Exploring side-chain swaps in a minibinder for YceD

The target is the bacterial large ribosomal RNA subunit accumulation protein YceD.

Target sequence: MSEKIIPEHIDPFRYAEQSLGLDGTLKIADMQRLSANVLRNDDTVKVHLQFGVDEQRITYLTGHLETTLTLQCQRCMEPFIYEIMSDFVLGIVNTLDEANALPERYEPALASEGNLALRELIEDEIILNLPIIPRHEPEDCKVKLPLADSGWEQGKGENPFHVLKSLKHKRG

Starting binder: NEQYEIAEEAFRVIEKRESEEKVKEIASRLLSAEDRLFLQKIALVVIGSGSIGPLKATKKFLEERRNQ

Here is the predicted structure of the unmutated complex.
Amino acid sequence: MSEKIIPEHIDPFRYAEQSLGLDGTLKIADMQRLSANVLRNDDTVKVHLQFGVDEQRITYLTGHLETTLTLQCQRCMEPFIYEIMSDFVLGIVNTLDEANALPERYEPALASEGNLALRELIEDEIILNLPIIPRHEPEDCKVKLPLADSGWEQGKGENPFHVLKSLKHKRG
Amino acid sequence: NEQYEIAEEAFRVIEKRESEEKVKEIASRLLSAEDRLFLQKIALVVIGSGSIGPLKATKKFLEERRNQ
């Protein structure tokens, strides 16, 4: 199996006309925006890309990426391993108007004058797959969630005099 | 509603590729932490690389909030 280098920039329309595929690995350390959002940068990303033109003459890119990241749990503040396996399907367009006209099955990817920044696109996909709020699975986190649902305080209205007392001595 | 309008304002900043700091400032007025961080994540992609990919998904995000 030969290693392949993922180019930084390609002509996606030429790649699609030739039905080209790319397989390779990228280093997290070479991804500035992603590296700033993870705890370790010594991991790699495995990438498989396939270019083509569909029945409606839309130039497309399908991709699969796999990586393992170290994130900080926002509940316990300890590191944890987060695995990403992502499949994505992009419609390659030249203008925003074309992007708005794409069928729903495609997410748009803008090619600037026949140029697609491929490594930035892969970095974007990984960032988009990061959890909004990173956390351990509940059973793996040393900070345990309560089993009780809401634990709602029974709706006793606030004692109004408590509010007045708290306002009286606030340091300004 | 006011929360939708704040999210829409942040999205307009993202569409114009103005700045991630401005998105963070506007989004700070949102009550939902998930919504704040989502918009900041989208800003990191769209403004950071010039990508247009997440704009369609972000419009869906906004439409869902409008109907709440």

Every structure and binding outcome here is a computed prediction, and none has been measured.

Does I52->V weaken or strengthen binding to the target?

Prediction: It weakens binding. I52, in a binder loop, rests against the target's L96, P108 and L110. Valine keeps those neighbours, but the binder shifts. With one carbon fewer, it probably fills this hydrophobic patch less well. The starting design remains the running best.

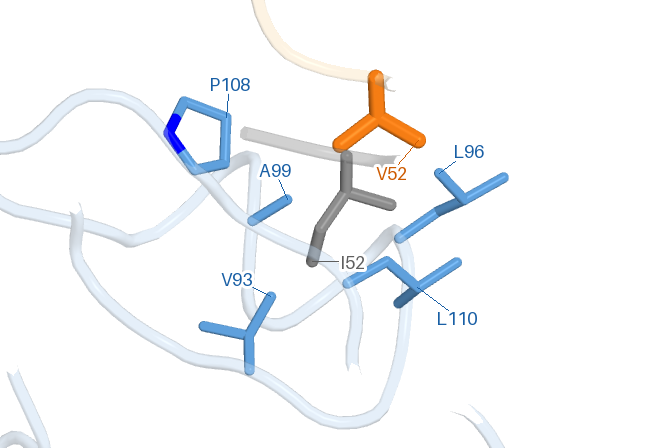
I52->V, with the old side chain in gray, the new one in orange and target residues, including L96, P108 and L110, in blue. Throughout, dashed lines are the polar contacts of just the one model drawn; the text counts only contacts that most of the models share.

Would you expect F38->R to loosen the binder's hold on the target?

Prediction: Yes, it loosens greatly. F38, in the binder's third helix, lies against the target's I132, and the arginine mutant has no reliable bound arrangement. A charged group is probably a poor match for that nonpolar partner.

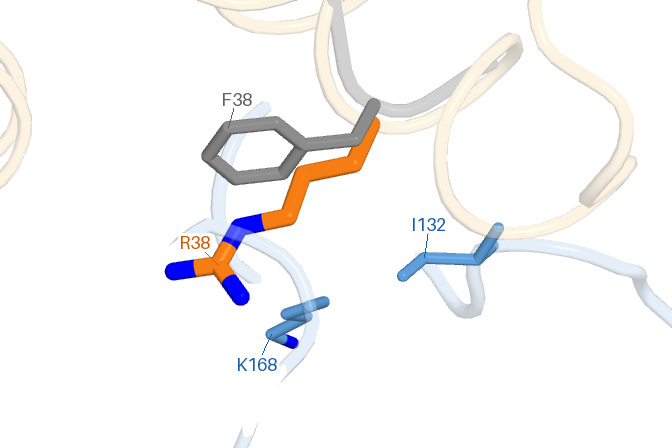
F38->R with the target's I132 and K168.

Does F38->W give the target a stronger partner than the running best?

Prediction: No, a far weaker one. Tryptophan keeps an aromatic ring at the position facing the target's I132, yet the binder cannot be placed with confidence. This suggests that size and shape matter here as well as hydrophobicity.

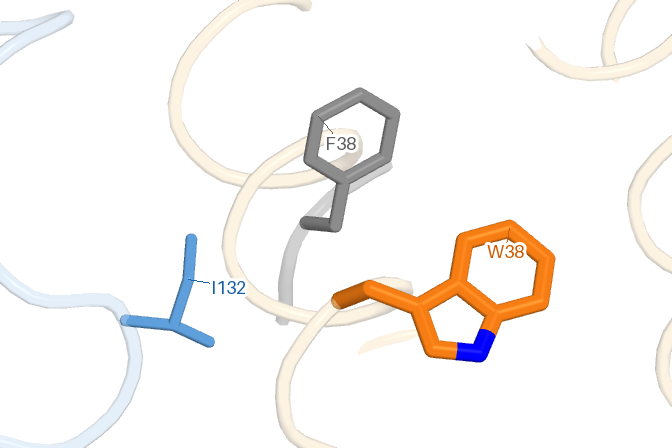
F38->W laid onto the earlier pose, with the target's I132.

Where does the L44->V mutant stand relative to the running best?

Prediction: Far behind. L44, in the binder's third helix, touches the target's R33 and I127 and hydrogen-bonds to R33 through its backbone. With valine, no dependable complex emerges. Its shorter reach and poorer fit to helices may both contribute.

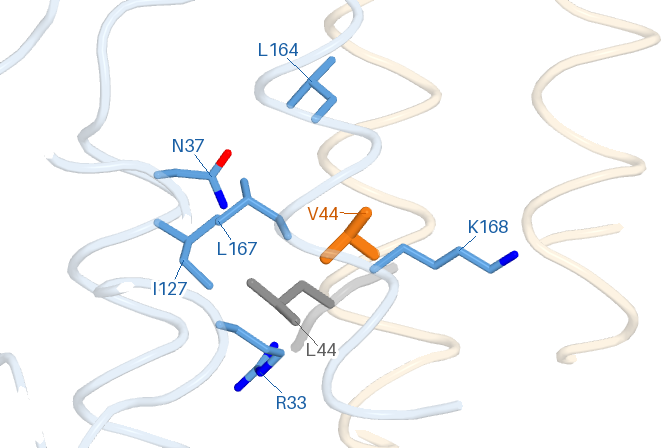
L44->V with target residues including R33, N37 and I127.

Does A57->F bring about stronger binding?

Prediction: No, binding weakens. A57, in the binder's fourth helix, only grazes the target's E107. Phenylalanine meets the target's F161 instead, and the binder moves. The aromatic contact looks reasonable and does not itself explain the loss.

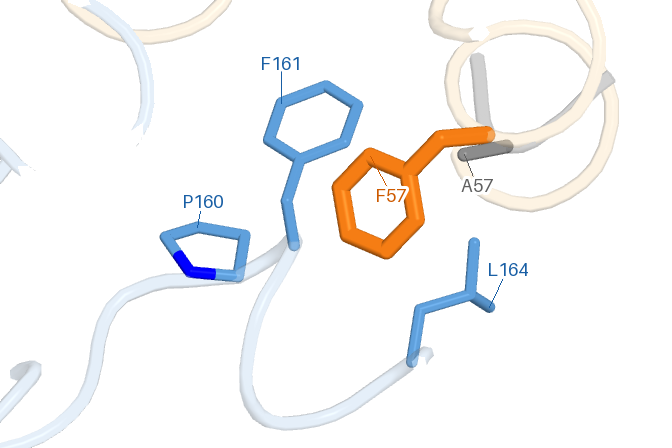
A57->F with the target's P160, F161 and L164, the old binder laid onto the new pose.

In which direction does L44->R shift affinity?

Prediction: Sharply downward. Where leucine nestles against the target's R33 and I127, arginine leaves the binding mode uncertain. It plausibly spoils the nonpolar fit while bringing a positive charge near that of R33.

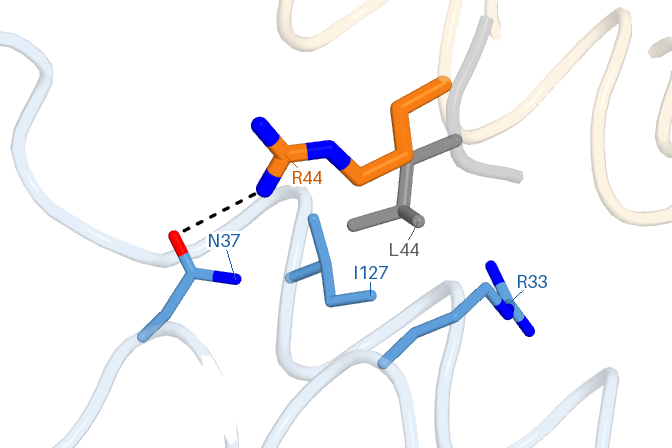
L44->R with the target's R33, N37 and I127.

Does E34->N weaken or strengthen binding?

Prediction: It weakens binding severely. E34, in the binder's third helix, leans on the target's I133, while the mutant finds no convincing placement. Asparagine is both shorter and uncharged, and this swap alone cannot separate those effects.

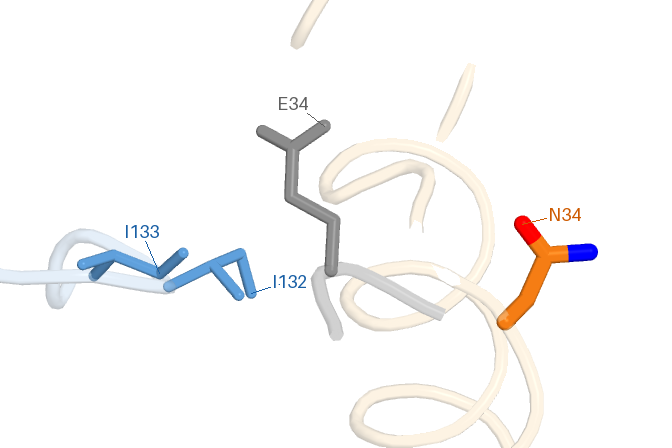
E34->N laid onto the earlier pose, with the target's I132 and I133.

Would you expect S49->R to loosen the binder's hold?

Prediction: Yes, by a lot. S49, in the binder's third helix, sits against the target's E120 and hydrogen-bonds to its D124. Arginine might seem suited to those acidic neighbours, but yields no trustworthy complex. The spot may need a compact hydrogen-bond donor.

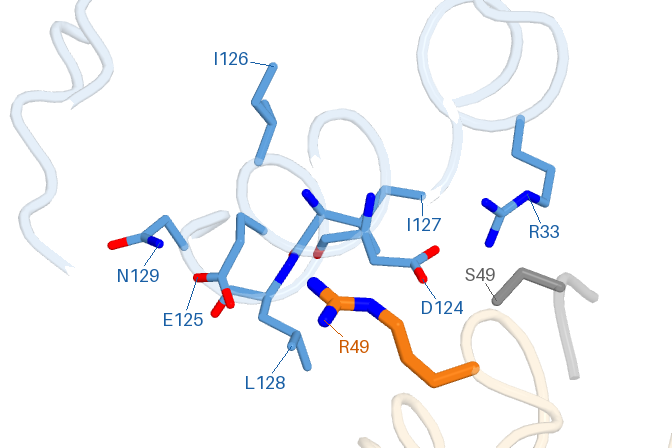
S49->R laid onto the earlier pose, with target residues including R33, D124 and E125.

Does V45->Y give the target a stronger partner?

Prediction: No, a much weaker one. V45, in the binder's third helix, fits against D124, I127 and L128 on a target helix. With tyrosine, the binder's position is unresolved, perhaps because the large ring cannot fit between the helices.

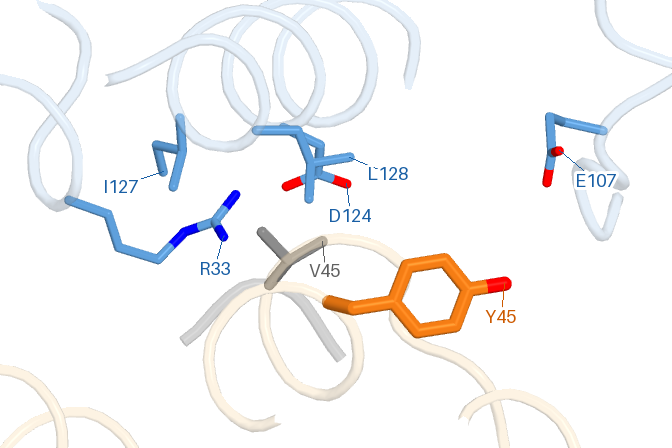
V45->Y laid onto the earlier pose, with target residues including D124, I127 and L128.

Where does the E34->Q mutant stand relative to the running best?

Prediction: Behind it. Glutamate's packing against the target's I133 gives way to glancing contacts with I132, I133 and P160 as the binder shifts. Glutamine has about the same length, so the negative charge may matter, although no salt bridge accounts for it.

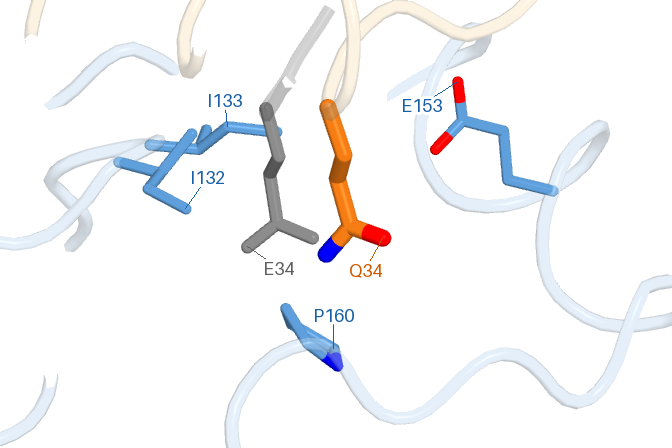
E34->Q with target residues including I132, I133 and P160.

Does K22->P bring about stronger binding?

Prediction: No, binding weakens greatly. Neither residue at this position in the binder's second helix keeps in touch with the target. Still, the binder moves, and its K41 loses a hydrogen bond to the backbone of the target's I127. Proline may distort the helix and disturb the interface from a distance.

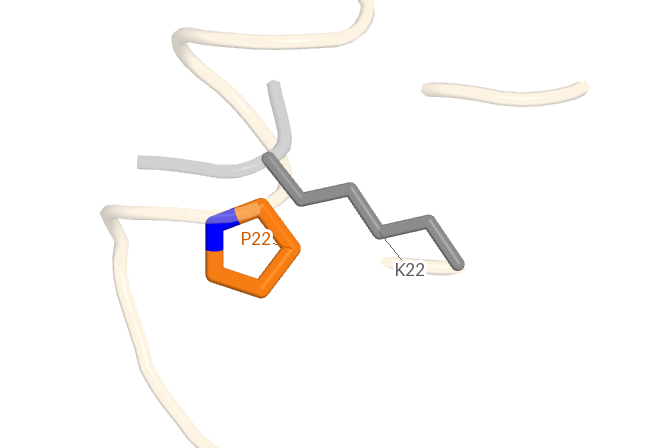
K22->P, with no target residue close enough to draw.

In which direction does E34->D shift affinity?

Prediction: Steeply downward. Aspartate keeps the charge but has less reach toward the target's I133, and no clear binding mode appears. Since aspartate and asparagine both fare worse than glutamine, length seems to matter more than charge here.

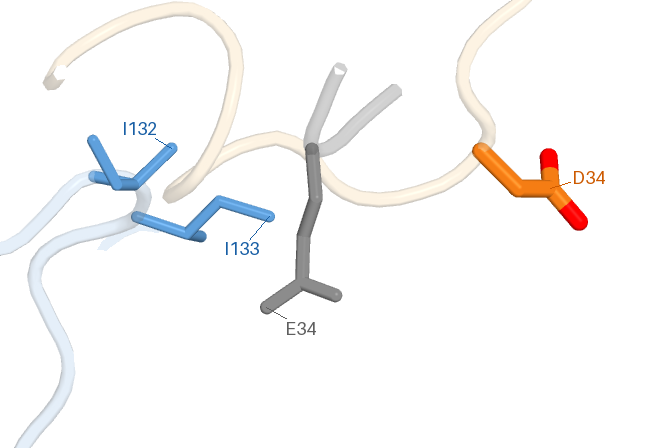
E34->D laid onto the earlier pose, with the target's I132 and I133.

Does L37->F weaken or strengthen binding?

Prediction: It weakens binding drastically. L37, in the binder's third helix, just brushes the target's I132 and I133. Phenylalanine offers more nonpolar surface, but the mutant cannot be reliably positioned. Its rigid ring may be hard to accommodate.

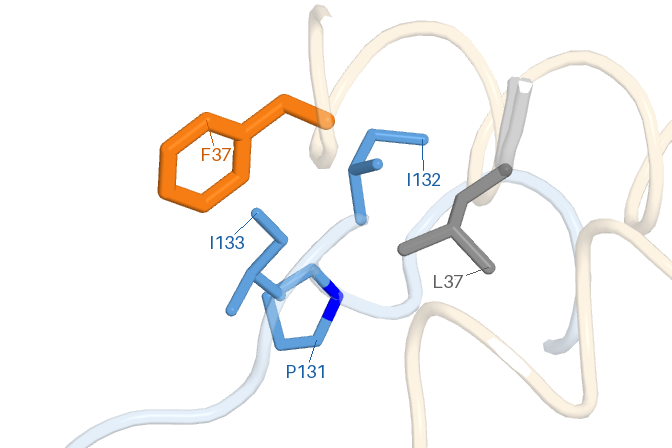
L37->F laid onto the earlier pose, with the target's P131, I132 and I133.

Would you expect D35->I to loosen the binder's hold?

Prediction: No, it tightens it. Neither side chain at this third-helix position makes lasting contact with the target. The binder shifts, and its K41 even loses the hydrogen bond to the target's I127 backbone, so the contacts do not explain the gain. Isoleucine may steady the binder itself, since aspartate is generally unfavorable within helices. This mutant becomes the running best.

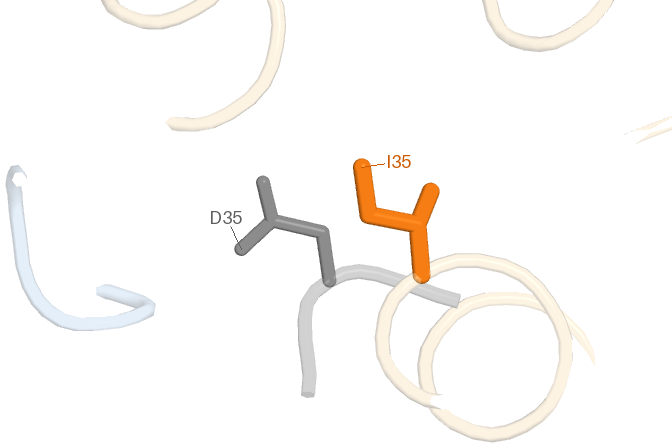
D35->I, with no target residue close enough to draw.

Does G48->Y give the target a stronger partner than the running best?

Prediction: No, a far weaker one. G48, in the binder's third helix, skims the target's R33. Tyrosine presses against the target's R33 and E120, but the binder moves and its S49 loses contact with E120. The ring probably crowds a closely fitted spot.

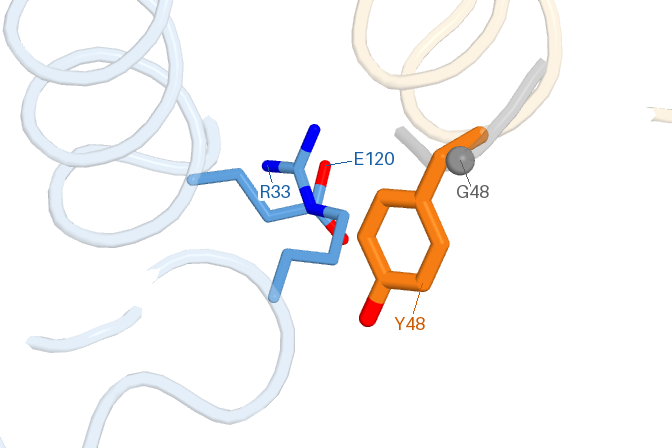
G48->Y with the target's R33 and E120.

Where does the G53->R mutant stand relative to the running best?

Prediction: Ahead of it. G53, in a binder loop, hardly reaches the target's P108. With the binder repositioned, arginine lies along the target's L90, E107 and L128 and forms salt bridges with E107 and E125. Its long chain and positive tip appear to suit this partly hydrophobic, partly acidic surface, outweighing the like charge of the target's nearby K165. The swap joins D35->I in the running best.

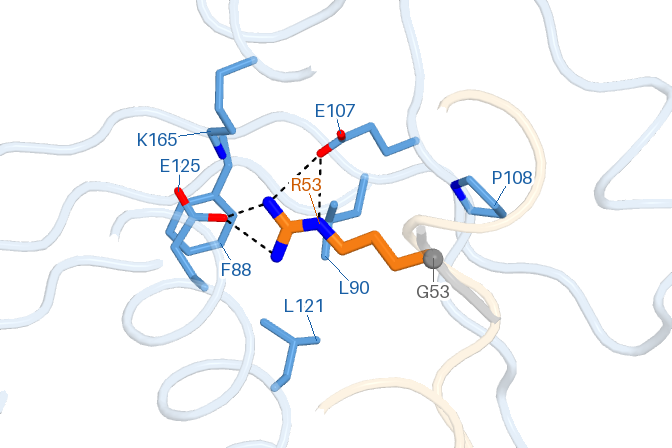
G53->R with target residues including L90, E107, E125 and K165.

Does A57->W bring about stronger binding?

Prediction: No, binding roughly matches the running best. The binder's A57 now rests on the target's L164. Tryptophan contacts the target's E107 and K168 instead, while the binder's K41 stops packing against the target's L130. Gains and losses may cancel, and alanine stays.

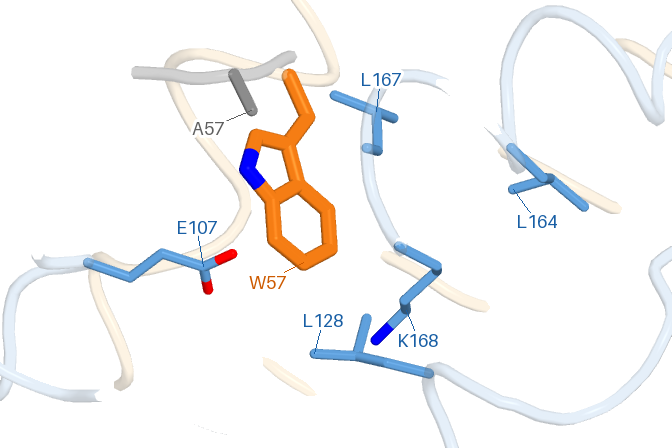
A57->W with target residues including E107, L164 and K168.

In which direction does L37->Q shift affinity?

Prediction: Neither; affinity is about unchanged. The binder's L37 now sits against the target's I132, and glutamine reaches both I132 and I133 as the binder shifts. A flexible polar chain seems able to stand in for leucine, but the swap is not kept.

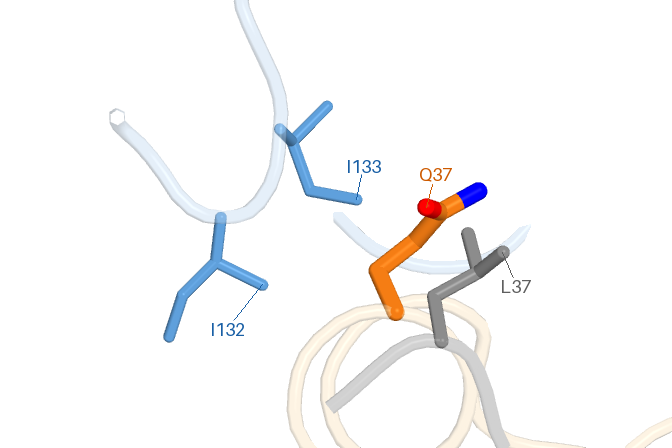
L37->Q with the target's I132 and I133.

The best design overall carries D35->I and G53->R. Its interface is modelled with confidence, and it is predicted to bind far better than the starting binder.

Final binder: NEQYEIAEEAFRVIEKRESEEKVKEIASRLLSAEIRLFLQKIALVVIGSGSIRPLKATKKFLEERRNQ

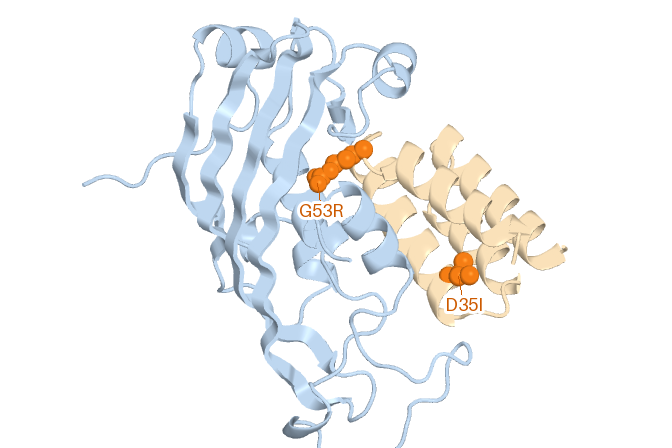
The final complex, with the target in pale blue, the binder in pale orange and the changed side chains, I35 and R53, as orange spheres.

The predictions favor an interface built around the binder's third helix. Near the target's I132, they prefer the long glutamate at binder position 34, leucine or glutamine at 37, and phenylalanine at 38, which also meets the target's F161 and L164 in the final complex. The binder's K41, never swapped, hydrogen-bonds in that complex to the target backbone at L130 and once again at I127. Further along, the binder's L44 and V45 supply aliphatic packing around the target's I127, while G48 and S49 stay small, with the serine bonding to the target's D124.

In the binder's following loop, the predictions favor isoleucine at 52 for the hydrophobic patch and arginine at 53 for the target's acidic E107 and E125. Away from the contacts, they prefer isoleucine to aspartate at 35. They argue against shortening 34, 44 or 52, putting arginine at 38, 44 or 49, enlarging the ring at 38, adding aromatic bulk at 37, 45 or 48, and placing proline at 22. Aromatic side chains at 57 bring no predicted gain.